Target: Immunity MXAN-0049 protein domain-containing protein, from Bacteria

Target sequence: MYYVMACSGPVPIAAMDQAPRLPGGPWFTGARIDIQVPQPLQYTLSSTYRGTPKAFYGPGVPLIRNDLVGALREAGVDNFELFDAVLKDPVTGQERHDYKAFNVLGLVAAADMDKSQRAPINLESEMIDVFFDSLVIDASKTQGLLMFRLAQSVNAIIVHERVKQAVEKQGVPGMVFYKPEDWSG

Starting binder sequence: GLTPREEHIAEAKANAELYFDKYGIPKDPKSPELKKRLKEVLKGPEIDEDERIELFKYTQVYINH

This is the structural model for those sequences.
């Protein structure tokens, strides 16, 4: 059983204002990062959308909290890279060092395109030709991976049920695991 | 409370509004100004490629639900 992994809380969330921009673009390709990464990578929380920092931020160069990393490793996930990061709060001046920059290794075309429900795209997009209203994962295409980026929707991180169980056992706040049929993206 | 589907839709809409505030996009889903400004942002230099993908997909949910 596979799920779409997201972090939607604890509410109110602290929004991210700035994440690093690096040569080669965002880290959604599933490929190893072979450039020299300037460390620590600098992230800045929003001064406007205040709350609790999330365990995971996906856009750009993803950011992951150490407790979530621990849960992934406990589940047996080994296909990712970590780089030093600092998370800054521009209002309080506080810096957090319990986060890492995070690169998922593996871009897998595991969506069942025949069984998944796709919606009409109402907006012109040069980069997106598929929008899922409901997703079906073809388990025969996952290669037994516990975590991967979905090639048909690169912002989606797909995890095996074993990962969901480990994250829930660790009690990582705000983590949500959507059944693919309940997910749209 | 909300079903898991409804929770996902609510989250996606909330994420769309964060992007709208960040990039100055009007929030009225029926307004032609939303689609016009969205197109300018998606084609412009101020947003990275994965933010473009997220903005597009969250806005699609926002408009359709």

All structures and binding effects described here were predicted by computation rather than measured in the laboratory.

## Positions 19 and 51

The first mutant changed the binder's tyrosine 19 to histidine and glutamate 51 to glutamine. Both original residues grazed the target's Pro59, and Glu51 also lay near its Arg21. This mutant was predicted to bind far less strongly than the baseline, initially the starting design. It could not be placed reliably on the target, and the faint original contacts did not reveal which replacement mattered.

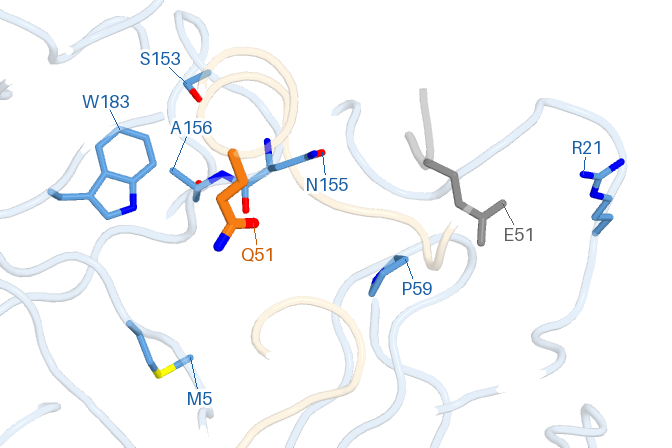
Glutamate 51 to glutamine, overlaid on the earlier pose near target Arg21 and Pro59, with the old side chain gray, the new one orange and target residues blue. Each close-up shows one of several predicted models, with close polar atoms joined by dashes; only those that persist from model to model count as bonds in the text.

## Position 50

In the binder's third helix, aspartate 50 was changed to tyrosine. The aspartate had rested against the target's Pro26, Phe28 and Pro59 and hydrogen-bonded to its Gly60 backbone. The predicted effect was stronger binding, and the mutant became the baseline. Tyr50 gave up the hydrogen bond but packed against target Phe28, Gly58, Pro59 and Asn155. An aromatic ring probably suited this largely nonpolar patch better than a carboxylate, which is costly to remove from water.

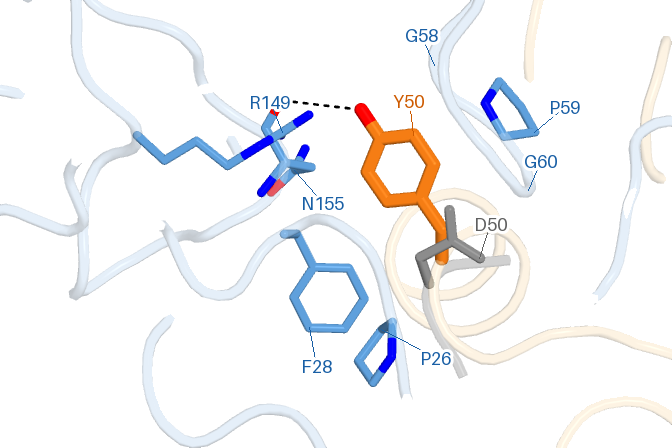
Aspartate 50 to tyrosine, beside target Phe28, Gly58, Pro59 and Asn155.

## Position 49

The neighbouring glutamate 49, which lay against the target's Pro26, Phe28 and Met127, was changed to glycine. Predicted affinity fell sharply relative to the baseline. Gly49 scarcely reached target Pro26 and Phe28, and new contacts by the binder's Pro4 and Tyr50 did not compensate. Removing the side chain probably sacrificed useful packing, and the flexibility of glycine may also have destabilised the helix.

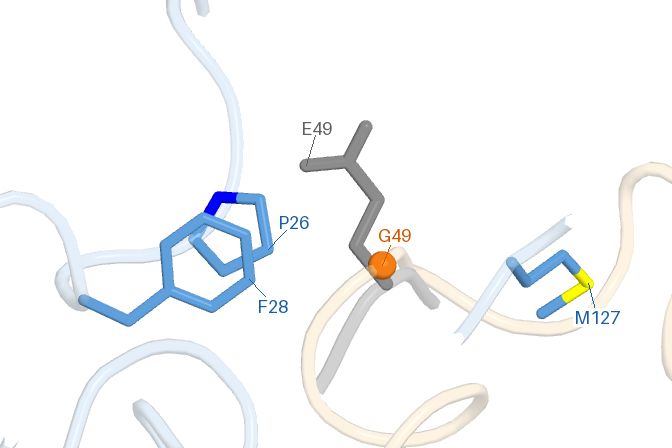
Glutamate 49 to glycine, with target Pro26, Phe28 and Met127.

## Positions 43 and 54

Lysine 43 to arginine was combined with glutamate 54 to glutamine. Lys43, in the second helix, had no consistent contact with the target, while Glu54 only brushed its Pro59 and Asn155. The mutant was computed to bind much more weakly than the baseline. No dependable binding arrangement emerged, and the contacts gave no grounds for blaming either replacement individually.

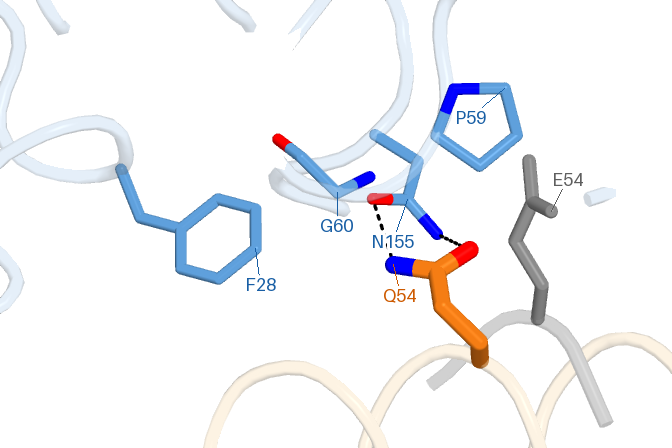
Glutamate 54 to glutamine, near target Pro59 and Asn155.

## Position 8

Histidine 8, in the first helix, was changed to leucine. It had packed against the target's Tyr178, Trp183 and Ser184 and formed a hydrogen bond to the backbone of that serine. The expected effect was a large loss of binding strength. Leu8 kept the same neighbours but could not make the hydrogen bond, and the binder's Arg5 lost its contacts with target Asp182 and Ser184. The site appeared to need a polar group as well as bulk, perhaps to hold this end of the helix in place.

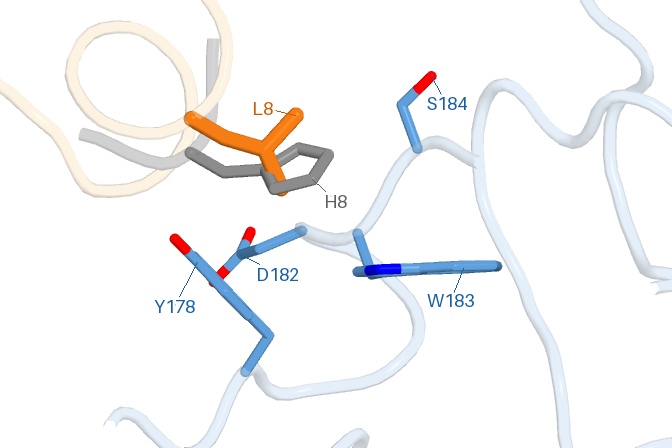
Histidine 8 to leucine, against target Tyr178, Trp183 and Ser184.

## Position 61

Late in the third helix, valine 61, which contacted the target's Phe131, was changed to isoleucine. Modelled affinity rose, and this mutant became the baseline. Ile61 retained the contact and also reached target Ser184, while the binder's Pro4 settled against target Asp182. The extra carbon probably filled spare space without changing the branched, hydrophobic character of the position.

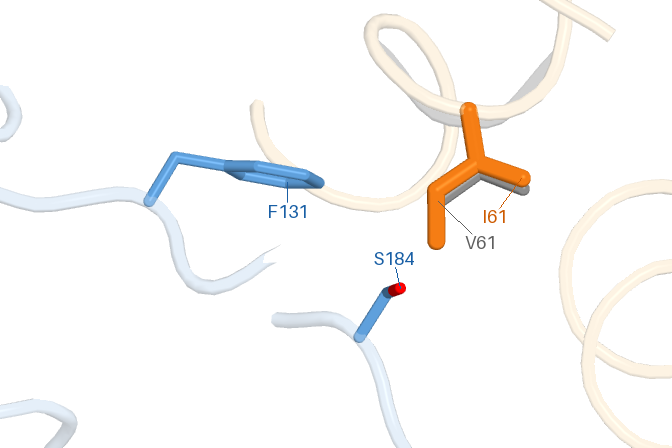
Valine 61 to isoleucine, with target Phe131 and Ser184.

## Position 60

Glutamine 60 was changed to isoleucine. The glutamine had hydrogen-bonded to the target's Pro120 backbone and leaned on its Phe131. The mutant was predicted to bind about as strongly as the baseline and was not retained. Ile60 lost the hydrogen bond but packed against both Ile121 and Phe131 of the target, so added hydrophobic contact may have offset the polar loss.

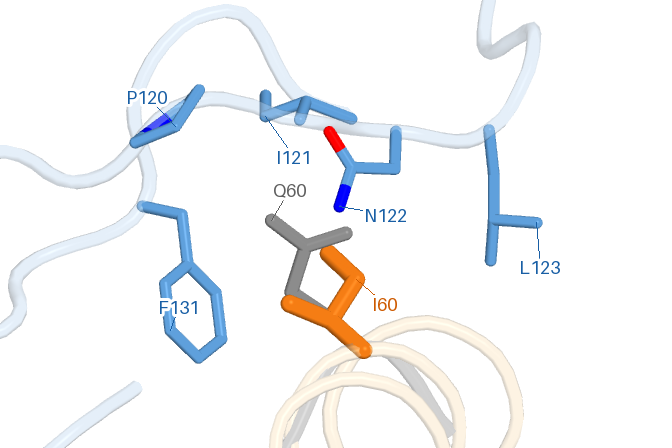
Glutamine 60 to isoleucine, near target Pro120, Ile121 and Phe131.

## Position 7

Glutamate 7, a first-helix residue that just reached the target's Tyr178, was changed to glutamine. Binding was expected to be neither stronger nor weaker, so the baseline stood. Gln7 made only glancing contact with target Val176 and Tyr178, and the binder's Glu11 gained hydrogen bonds to target Ser8 and Tyr178. The charge at so peripheral a position seemed to matter little.

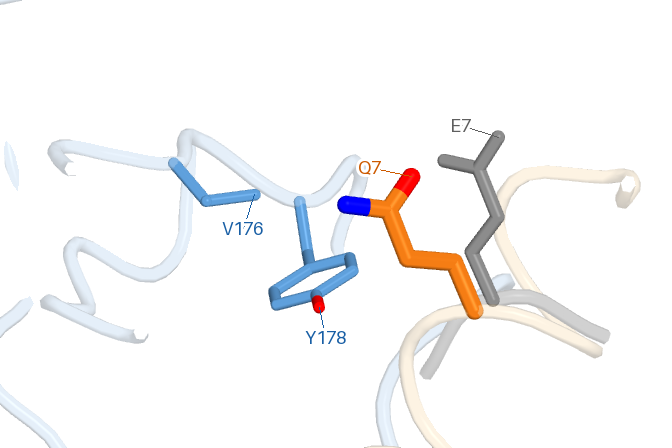
Glutamate 7 to glutamine, beside target Val176 and Tyr178.

## Positions 54 and 60

Glutamate 54 to aspartate was paired with glutamine 60 to isoleucine. In the baseline, Glu54 skimmed the target's Asn155, and Gln60 engaged its Pro120 backbone and Phe131. Computed affinity dropped steeply, and the mutant had no trustworthy placement on the target. Since Ile60 alone had been tolerated, the cause could have been Asp54 or the combination, which this mutant could not distinguish.

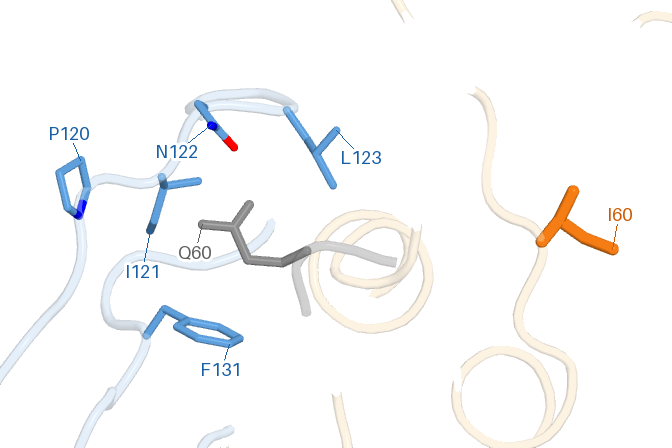
Glutamine 60 to isoleucine, overlaid on the earlier pose beside target Pro120, Ile121 and Phe131.

## Positions 7 and 60

Glutamate 7 to glutamine was then combined with glutamine 60 to isoleucine, altering the residues next to target Tyr178 and target Pro120 and Phe131, respectively. The mutant was modelled as binding about as well as the baseline, which was kept. Gln7 remained marginal, and Ile60 packed against target Ile121, Leu123 and Phe131. As with Ile60 alone, the binder's Ile53 lost contact with target Ile128, suggesting that packing had been redistributed rather than improved.

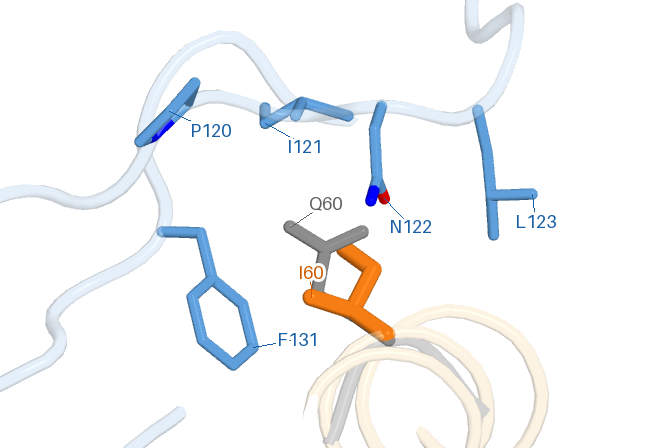
Glutamine 60 to isoleucine, among target Ile121, Leu123 and Phe131.

## Positions 48 and 57

This mutant changed aspartate 48 to glutamate and lysine 57 to glutamine. Asp48, in the loop before the third helix, had hydrogen-bonded to the target's Gly60 backbone. Lys57 had packed against target Ile128, Phe131 and Gly185 and hydrogen-bonded to its Ser153 and Asn155. The predicted effect was weaker binding. Glu48 lost the backbone bond, while Gln57 kept both hydrogen bonds but no longer reached target Phe131 or Gly185. The binder's Glu49 and Tyr50 also left target Phe28. Any of these losses could have contributed.

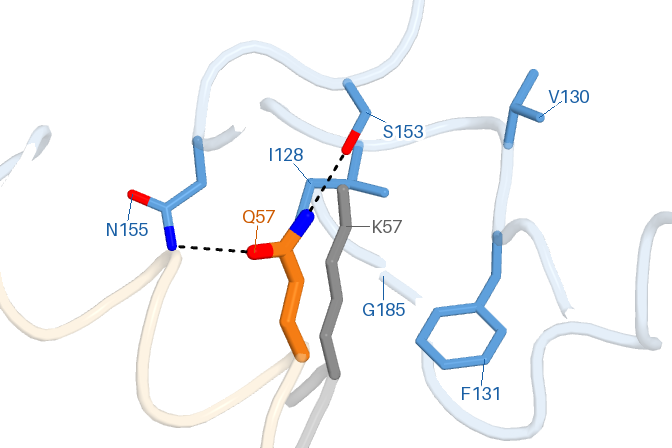
Lysine 57 to glutamine, with target Ile128, Phe131, Ser153, Asn155 and Gly185.

## Position 48

Aspartate 48 to glutamate was next made alone, lengthening the side chain that bonded to the target's Gly60 backbone. Predicted affinity decreased greatly against the baseline. Glu48 formed a salt bridge with target Arg21 but again lost the backbone bond, and the binder's Tyr50 slipped away from target Gly58 and Asn155. The shorter aspartate probably set a local geometry that the salt bridge could not replace. This replacement could therefore account for the preceding mutant's decline, leaving no clear case against Gln57.

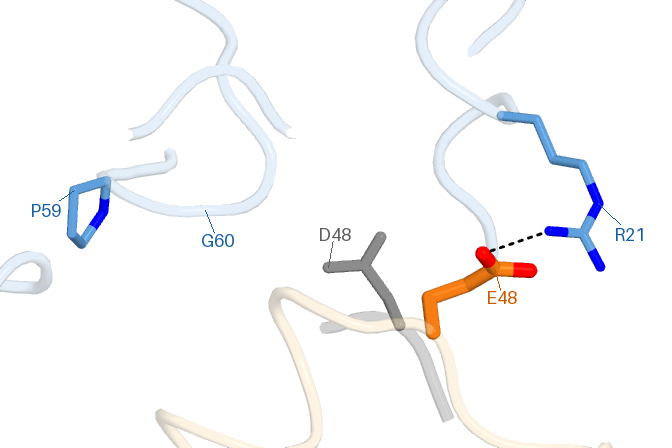
Aspartate 48 to glutamate, near target Arg21, Pro59 and Gly60.

## Positions 7 and 54

Glutamate 7 to glutamine was combined with glutamate 54 to aspartate. The two glutamates had made only light contact with the target, at Tyr178 and Asn155 respectively. The mutant was predicted to bind more strongly than the baseline and took its place. Gln7 stayed peripheral, whereas Asp54 and the backbone of the binder's Tyr50 both formed hydrogen bonds with target Asn155. Because Gln7 alone had been neutral, these bonds were a plausible source of the gain. However, Asp54 was never tested alone and had fared badly alongside Ile60, so any benefit appeared to depend on context.

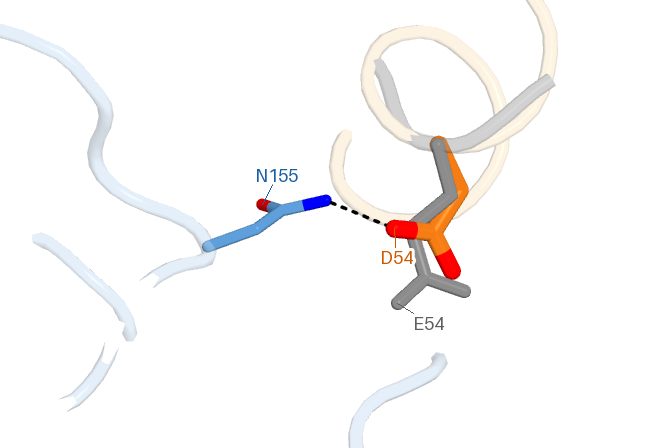
Glutamate 54 to aspartate, beside target Asn155.

## Position 11

In the first helix, glutamate 11 was changed to glutamine. It had packed against the target's Ser8 and hydrogen-bonded to its Tyr178. The expected effect on binding was negligible, and the baseline was unchanged. Gln11 kept the packing but lost the hydrogen bond. That bond had come and gone in earlier mutants and probably contributed little.

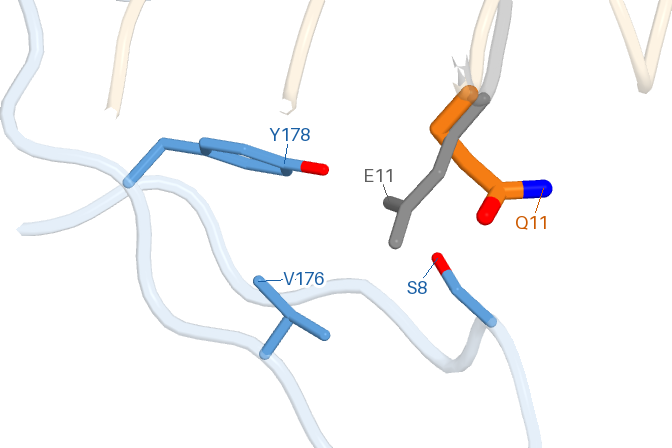
Glutamate 11 to glutamine, with target Ser8, Val176 and Tyr178.

## Position 42

Leucine 42, a second-helix residue with no persistent target contact, was changed to lysine. Computed affinity fell far below that of the baseline. Lys42 only grazed target Asp129, but the binder shifted, losing the hydrogen bonds from its Arg5 to target Ser184 and from its Asp48 to target Gly60. The leucine may have supported the binder's own hydrophobic core, where a charge would be poorly accommodated.

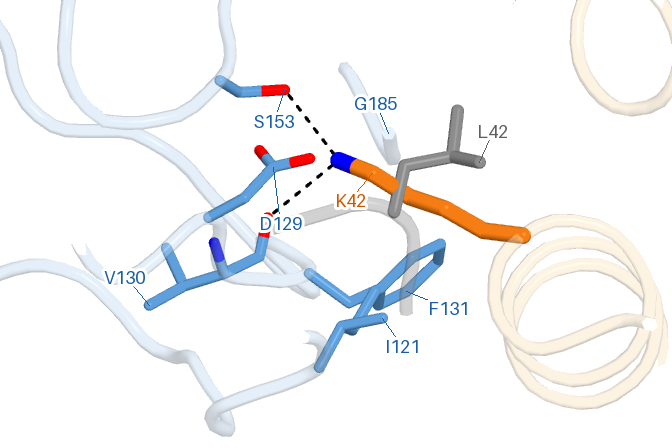
Leucine 42 to lysine, with the old binder overlaid on the new pose near target Asp129 and Phe131.

## The resulting design

The best design carried four replacements: glutamate 7 to glutamine, aspartate 50 to tyrosine, glutamate 54 to aspartate and valine 61 to isoleucine. It was predicted to bind far more strongly than the starting design, with a confidently modelled interface.

Final binder sequence: GLTPREQHIAEAKANAELYFDKYGIPKDPKSPELKKRLKEVLKGPEIDEYERIDLFKYTQIYINH

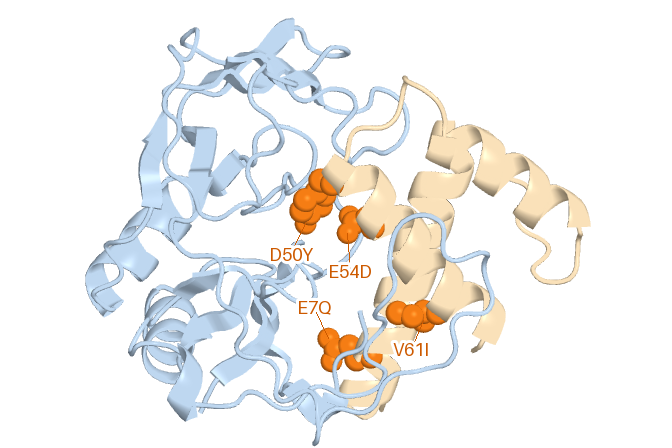
The whole final complex, with the target pale blue, the binder pale orange and side chains that differ from the start as orange spheres.

The predictions favored a third helix that covered the target's nonpolar patches, with an aromatic residue at binder position 50 against target Phe28 and Pro59, a substantial side chain at 49, and isoleucine at 61 against target Phe131. The binder's Ile53, Phe56 and Lys57 completed this face, although none was tested alone. Favored polar anchors were histidine at 8 for the target's Ser184 backbone, aspartate at 48 for its Gly60 backbone and, with Gln7 and Gln60 present, aspartate at 54 for its Asn155.

Binder positions 7 and 11 tolerated glutamate or glutamine, and position 60 accepted isoleucine while Glu54 remained. The predictions argued against glycine at 49, leucine at 8, a longer acid at 48 and lysine at 42, as well as the pairs His19 with Gln51, Arg43 with Gln54, and Asp54 with Ile60. Overall, they favored fuller hydrophobic packing that left the hydrogen bonds from binder positions 8 and 48 intact.